Mutating a helical minibinder against inorganic pyrophosphatase

The target is a bacterial inorganic pyrophosphatase, an enzyme that hydrolyses pyrophosphate to phosphate.

Target sequence: MVDFNEAFGPGDVDGGLINVVIEIGKGSTLKIEWDRENKVMKLDRVEPQVFTKPTSYGFIPQTLDEDGDELDVLVLTEEPLPTGLVMEGRVVGIMKFIDDGEVDDKVVVVPSDDRNTGDGITSLDDVNPQLIKQIEFHFNNYKALKKPGSTKVDHWGDAAEAIEVIHECIERWNTK

The site is largely acidic. Target D158 leads into a helix bearing E161, E164, E168 and E171, along with A159, A160, I163 and H167. Beside it lie the target's G11 to L17 segment, strand residues E88, R90 and V91, and loop residues T122 and S123.

Starting binder, 64 residues: HRRRSSRLSEAQRAHMRFILAEVLRRLEEVERNGDDGESEAERARRRARLERIAARLRAELNSN

Here is the predicted structure of the unmutated complex.
């Protein structure tokens, strides 16, 4: 498998466009993670069936978050996206997330050209509020069978806040 | 093979205008000193980044 951090940069971040490498498809219980050392998608664990991923999930190449991994992304599509897919996402917001006391924010995007549903979404205010509630419930609770209370969605931010966070992670990547 | 037009679509322009408005609002918040524990150097870096983003978006929107 190609080294995604060599093959792709973060994208046209100031224009609100980012590259996303998909790790986990919507509806999956497979916690698949990019293994930077071995350059493969690796199964970390199988989640309980009640905790299917509410969106497709991935990362932005050439970013470094405070937890030592690439900055994470939630991709809003009707159809699950396959593991290893590289796509261009259009930034619509951010989920400010805490995992075991550490910042683990998730940028929210739609595909840059999504004639099904994404083109109608400019901000999180355009997203079905029931979907936002389900995403928040998932991330607040997906570790609860093992470690109750270890995760928290702090708030949802706009695209400008997301772009600031992306830049912080790019700067951290470039100075590591 | 994907070809990208040099002209922005109306959807892309609308999104860039929306982002610009959000960035300008964030600049006003930064000027009002809205973040606990933030040093003056950290605030200055955030301001400079937001100003660069706004300038880039204005340039893109004016080139079409």
């Amino acid at each position: 498998m190609v080294d995604f951090n060599e093959a792709f940069g973060p994208g046209d971040v100031d224009g609100g466009l980012i590259n996303v490498v998909i790790e986990i498809g919507k509806g999956s219980t497979l916690k698949i993670e990019w293994d930077r050392e071995n350059k493969v998608m690796k199964l970390d664990r199988v989640e309980p069936q009640v905790f299917t991923k509410p969106t497709s999930y991935g990362f932005i190449p050439q970013t470094l978050d405070e937890d030592g991994d690439e900055l994470d992304v939630l991709v809003l599509t009707e159809e699950p996206l396959p593991t290893g897919l590289v796509m261009e996402g259009r930034v619509v917001g951010i989920m400010k997330f805490i995992d075991d006391g550490e910042v683990d924010d998730k940028v929210v995007v739609v595909p840059s050209d999504d004639r099904n549903t994404g083109d109608g979404i400019t901000s999180l205010d355009d997203v079905n509020p029931q979907l936002i509630k389900q995403i928040e419930f998932h991330f607040n609770n997906y570790k609860a069978l093992k470690k109750p209370g270890s995760t928290k969605v702090d708030h949802w931010g706009d695209a400008a806040e997301a772009i600031e966070v992306i830049h912080e992670c790019i700067e951290r990547w470039n100075t590591k | 093979h994907r070809r990208r037009s040099s002209r922005l679509s109306e959807a892309q322009r609308a999104h860039m205008r929306f982002i610009l408005a959000e960035v300008l609002r964030r600049l006003e918040e930064v000027e009002r000193n809205g973040d606990d524990g933030e040093s003056e150097a950290e605030r200055a870096r955030r301001r400079a980044r937001l100003e660069r983003i706004a300038a880039r978006l204005r340039a893109e929107l004016n080139s079409n």

The binder meets this site with two helices. Each trial mutates the best design so far, called the working design, and is compared with it. All structures and changes in binding here come from computation, not measurement.

Trial 1 makes E22Q in the first helix, where the glutamate rests against target D158 and hydrogen bonds to the backbone of A159. Compared with the starting design, the mutant shows a predicted gain in affinity. Q22 keeps both contacts, so the likely benefit is the removal of a negative charge beside an aspartate. E22Q is carried forward.

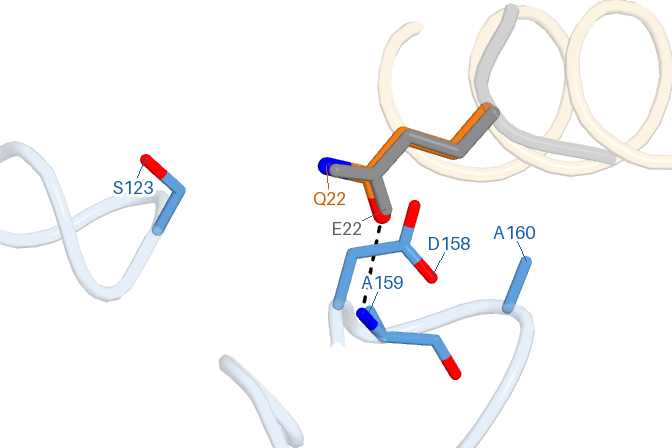
E22Q near target D158, A159 and A160, with the old side chain in gray, the new one in orange and target residues in blue. Throughout, dashed lines are the polar contacts of just the one model drawn; the text goes by what most predictions agree on, which may be fewer bonds.

Trial 2 makes R56Y in the second helix, where the arginine forms a salt bridge with target D14. The variant is predicted to roughly match the working design. Y56 lies against target D12 and D14 and hydrogen bonds to D12, which may offset the lost salt bridge. The mutation is set aside.

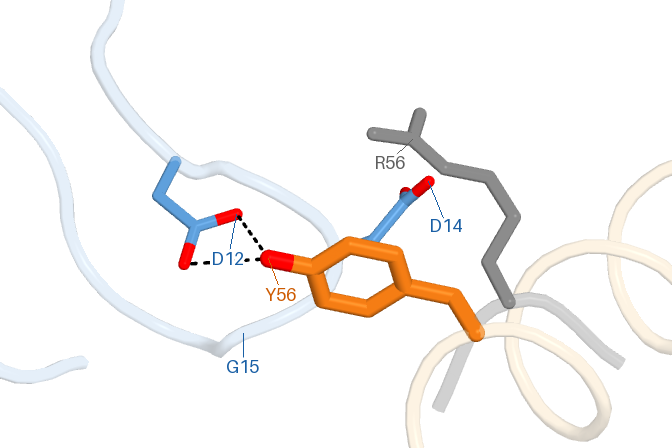
R56Y beside target D12, D14 and G15.

Trial 3 makes E60V, replacing a second-helix residue with no lasting target contact. For this binder, the mutation is computed to be essentially neutral. Valine also makes no lasting contact, which probably explains the result, and E60 stays.

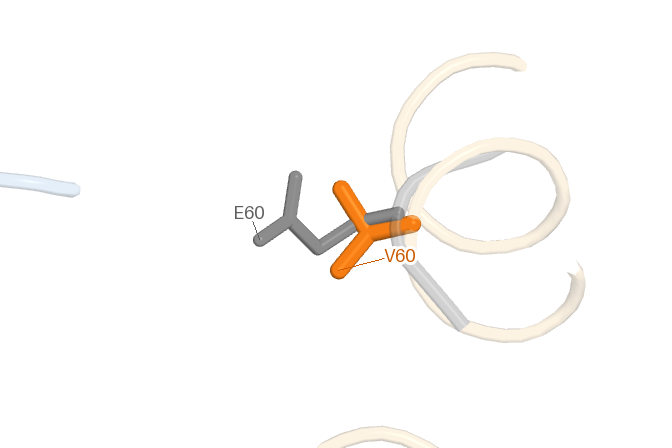
E60V, with no target residue near enough to show.

Trial 4 considers R46H, at a second-helix arginine that forms a salt bridge with target E164. Relative to the working design, predicted affinity is lowered. H46 hydrogen bonds to E164, while binder R49 and I53 gain contacts with target E164 and I163, respectively. A shorter, mostly neutral histidine apparently cannot replace the charge pair, so R46 stays.

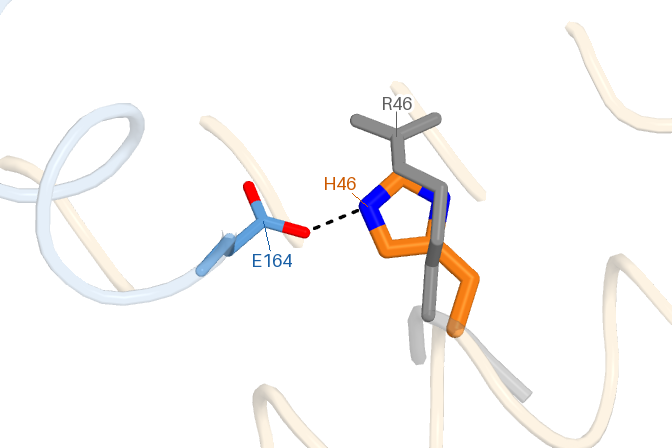
R46H beside target E164.

Trial 5 makes H1Q+H15Y+D35R. Binder loop residues H1 and D35 have no persistent partners, while H15 in the first helix touches target R90 and hydrogen bonds to the backbone of V91. With these mutations, engagement is expected to be enhanced. Y15 keeps those contacts and adds target G16, and R35 forms salt bridges with target E164 and E168. Binder R25 also pairs with target D158, although binder I19 and I53 lose some packing. Both the larger ring and the charge reversal near an acidic helix are plausible contributors, but neither is isolated. All three mutations are carried forward.

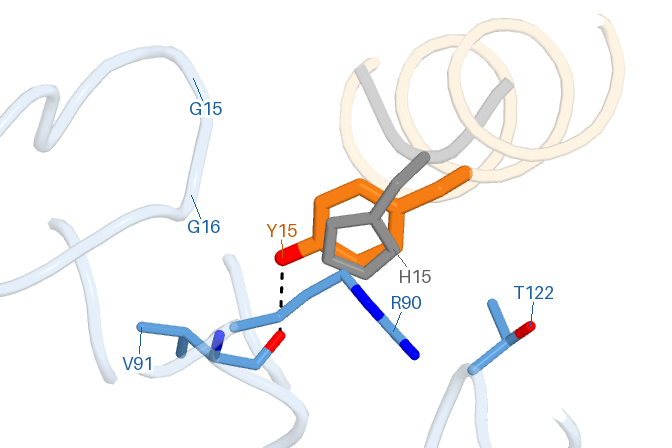
H15Y among target G15, G16, R90, V91 and T122.

Trial 6 makes M16L in the first helix, where methionine only grazes target G15. Owing to this mutation, the modelled complex strengthens. L16 settles against G15, suggesting that branched leucine better fits the backbone surface a glycine leaves exposed. The gain comes although binder R25 and I53 lose their contacts with target D158 and H167, respectively. M16L is kept.

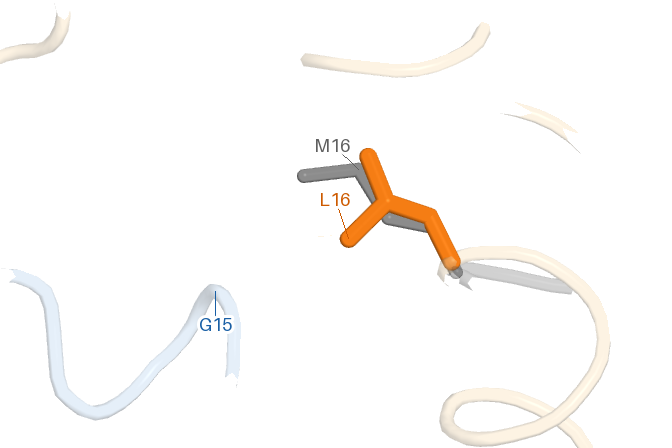
M16L beside target G15.

Trial 7 makes I19L+R52E+R56Y. Binder I19, in the first helix, lightly brushes target D14 to G16, A159 and I163. In the second helix, R52 just reaches target H167, and R56 pairs with target D12 and touches D14. The mutant shows a predicted gain in affinity over the working design. L19 nestles against target A159 and I163, E52 has no stable partner, and Y56 hydrogen bonds to target D12 while covering D14 and G15. Binder I53 gains packing on target D14 and I163, while binder Q22 loses a hydrogen bond to target A160. Better nonpolar fit may be responsible, but the credit cannot be assigned, and R56Y alone was neutral in an earlier background. The whole set is kept.

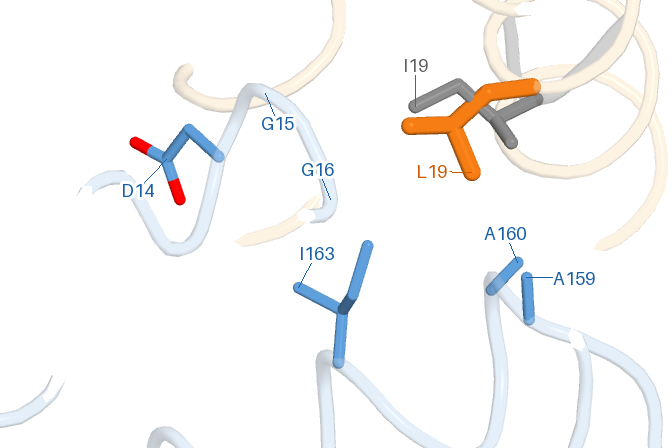
I19L near target D14, G15, G16, A159 and I163.

Trial 8 makes R26H. This first-helix arginine lies across target A160, E161 and E164, forming salt bridges with the glutamates. The variant is predicted to underperform the working design by a wide margin. H26 touches target A160 and hydrogen bonds to D158, and binder Q22 regains its bond to the A160 backbone. In this background, these contacts seem a poor exchange for the salt bridges. R26 stays.

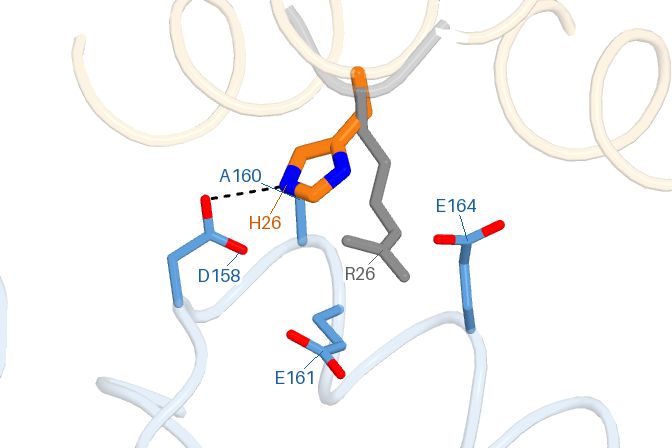
R26H near target D158, A160, E161 and E164.

Trial 9 makes L19R+L50V+L57Q. Binder L19 sits on target A159 and I163, while in the second helix L50 leans on target E164 and L57 skims D14 and G15. The set is predicted to hinder binding severely. No reliable bound arrangement emerges, so contacts cannot explain the loss. Placing a charge against a nonpolar patch, or disturbing the binder's own core, could be responsible. The leucines stay.

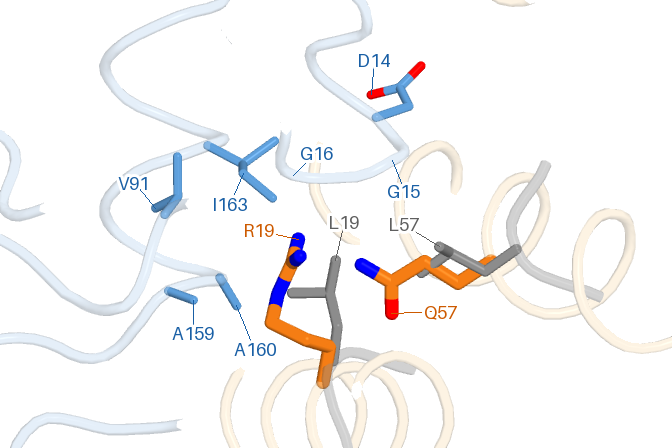
L19R and L57Q, with target residues including D14, G15, A159 and I163.

Trial 10 considers F18T+R26V+L57K. Binder F18, in the first helix, rests on target T122 and S123, R26 bridges target E161 and E164, and L57 skims target D14 and G15. Computed affinity is sharply lowered. T18 hydrogen bonds to target T122, but V26 scarcely reaches the acidic helix and K57 remains marginal. Binder Y15 gains packing, whereas binder L16, I53 and Y56 lose contacts. The missing salt bridges are a likely cause, though the other mutations may contribute. The set is discarded.

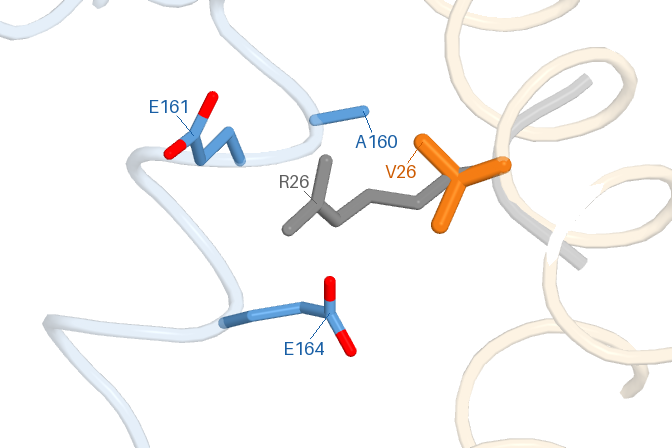
R26V near target A160, E161 and E164.

Trial 11 makes Y15D+R26L+R46K. Binder Y15 contacts target G16, R90 and V91, both arginines pair with target E164, and R26 also pairs with target E161. If the binder takes on these mutations, its engagement is expected to be greatly impaired. The variant cannot be placed on the target with confidence, so its contacts are unknown. Losing an aromatic ring and both arginines may remove too much at once. The working design is unchanged.

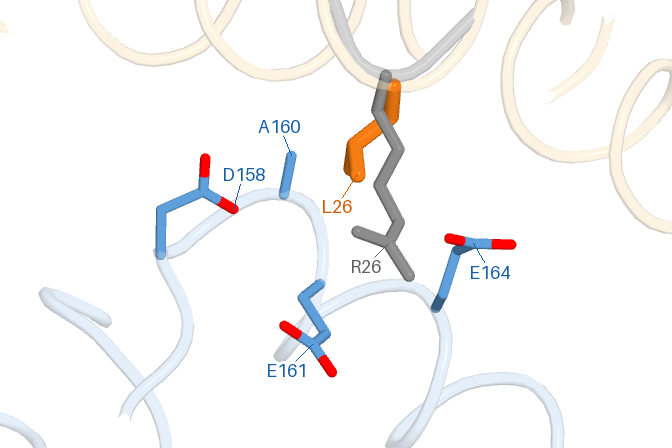
R26L, with the variant laid onto the earlier design's pose near target D158, A160, E161 and E164.

Trial 12 makes R4Q in the binder's N-terminal loop, where the arginine forms a salt bridge with target E88. The modelled complex stays about as strong as before. Q4 finds no consistent partner, suggesting that this salt bridge, on a probably flexible loop, contributes little. The mutation is not adopted.

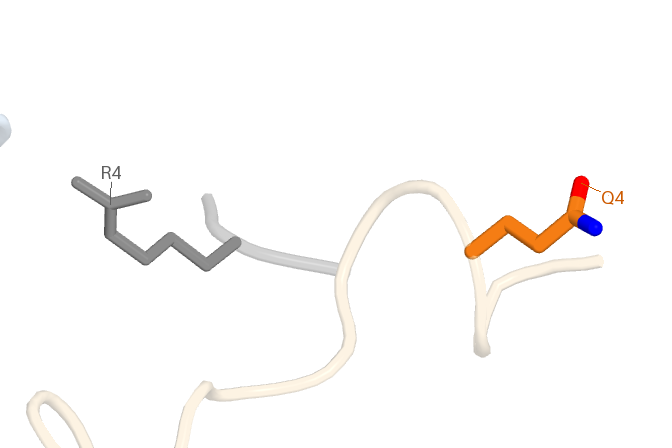
R4Q, with the old binder laid onto the new pose and no target residue near enough to show.

Trial 13 makes Q22E+R49M+I53T. Binder Q22 contacts target D158 and A159, while in the second helix R49 touches target H167 and I53 touches target D14 and I163. Compared with the working design, the mutant shows a predicted loss of affinity. M49 still meets H167 and T53 hydrogen bonds to D14, but T53 does not reach I163, and binder R26 loses packing on target E164. E22 again puts a negative charge beside target D158, which trial 1 suggests is part of the cost. The set is discarded.

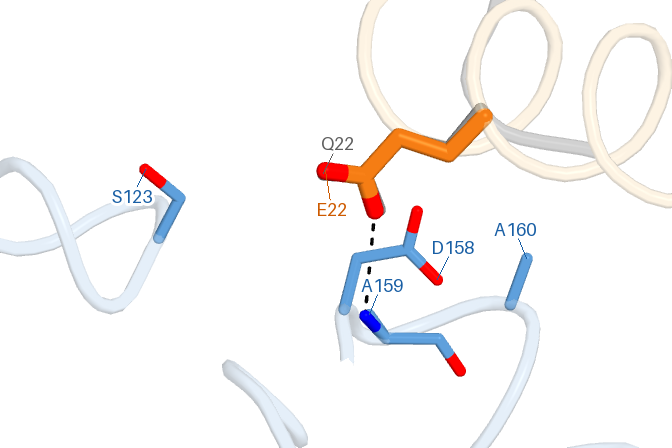
Q22E near target S123, D158, A159 and A160.

Trial 14 makes F18E+R26H+E40P. Binder F18 rests on target T122 and S123, R26 bridges target E161 and E164, and E40 in the second helix has no lasting contact. The variant is predicted to roughly match the working design. E18 only grazes the target loop, and H26 again bonds to target D158. Binder Y15 gains contact with target V91 and T122, and binder Q22 bonds to target A160. Since R26H alone was very costly, its companions appear to compensate, although the contacts do not show clearly how. The set is not adopted.

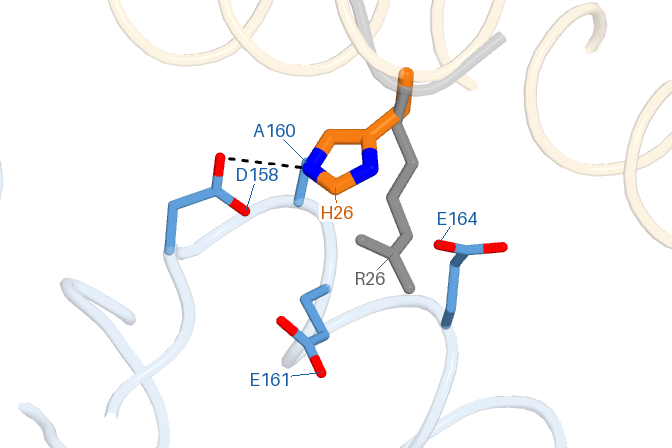
R26H beside target D158, A160, E161 and E164.

Trial 15 makes Q22I+R25Y+R26K in the first helix. Binder Q22 hydrogen bonds to the backbone of target A159, R25 brushes target D158, and R26 bridges target E161 and E164. The set is computed to hinder binding greatly. I22 touches target D158 and A160 without the hydrogen bond, Y25 finds no partner, and K26 pairs with target D158 instead of the glutamates. Binder R46 gains packing on target E164, apparently too little to offset the lost polar contacts. None of the mutations is kept.

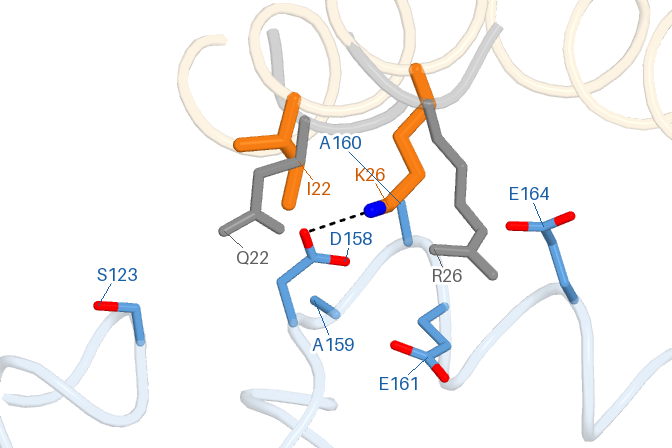
R26K and Q22I near target D158, A159, A160, E161 and E164.

Trial 16 considers R4Y+F18E. Binder R4 pairs with target E88, and F18 rests on target T122 and S123. Relative to the working design, predicted affinity is raised. Y4 lies against target G15 and L17 and hydrogen bonds to the G15 backbone, while E18 still touches target T122. Binder R3 gains contacts with target D12 and L17, although binder L16 and I53 lose packing on target G15 and I163, respectively. A better seated N-terminal loop may explain the gain, but F18E could also contribute. Both are carried forward.

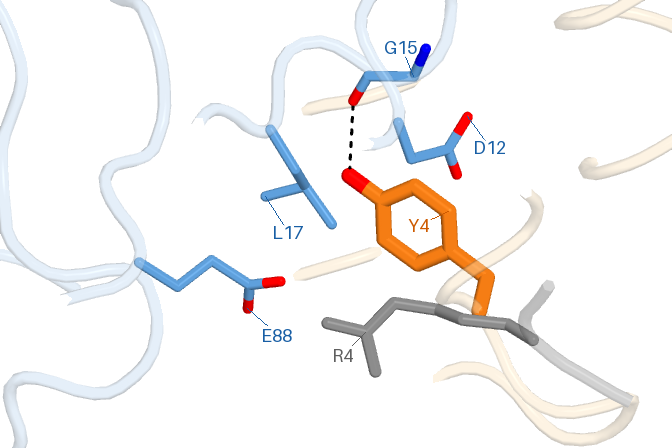
R4Y near target D12, G15, L17 and E88.

Trial 17 makes E51R at a second-helix position with no persistent target contact. With this mutation, engagement is expected to be preserved. R51 also finds no partner, suggesting that added positive charge does little unless it reaches the target. E51 stays.

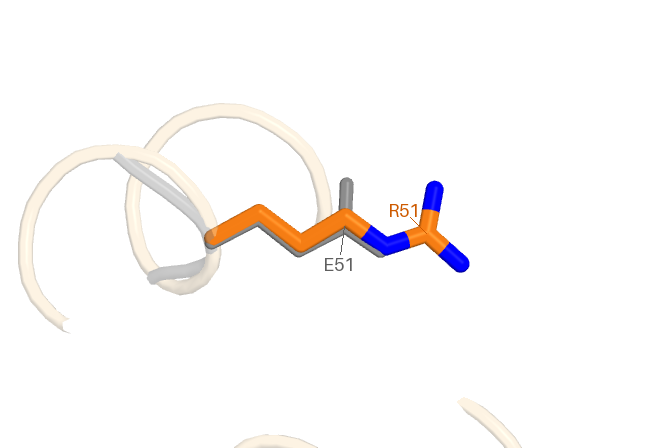
E51R, with no target residue near enough to show.

The best design overall is the one from trial 16, carrying H1Q+R4Y+H15Y+M16L+F18E+I19L+E22Q+D35R+R52E+R56Y. It is predicted to bind far better than the starting binder, and its interface is modelled with confidence.

Final sequence: QRRYSSRLSEAQRAYLRELLAQVLRRLEEVERNGRDGESEAERARRRARLEEIAAYLRAELNSN

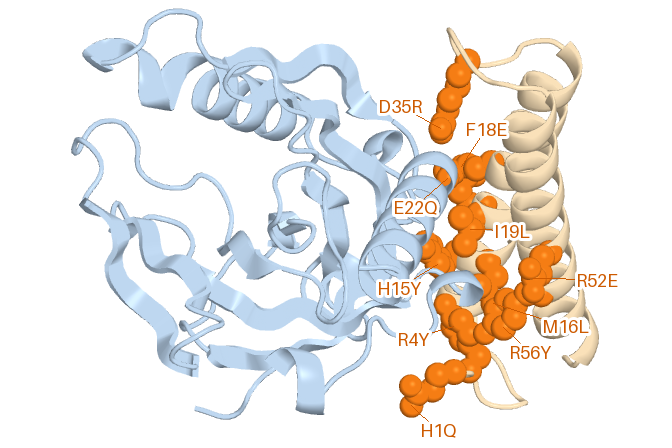
The final complex, with the target in pale blue, the binder in pale orange and side chains that differ from the start as orange spheres.

Against this target, the predictions favor arginines that reach the acidic helix. Binder R26 pairs with target E161 and E164, R46 with E164, R35 with E168 and R49 with E171, and single mutations support the first two. At binder position 22 they favor neutral glutamine, which bonds to the target backbone without repelling D158. They also favor leucine at binder position 16, although its contact does not persist in the final model. The preferred design has tyrosines at 4, 15 and 56 that combine packing with hydrogen bonds, aliphatic side chains at 19, 50 and 53, and glutamate at 18, though support for these comes from combined mutations.

The predictions argue against glutamate at binder position 22, histidine at 46, and replacing the leucines at 19, 50 and 57 together with charged, smaller or polar residues. Replacing binder R26 is risky, accompanying a large predicted loss in every variant except F18E+R26H+E40P. Mutations at binder positions without a target partner, such as 51 and 60, offer little predicted benefit on their own.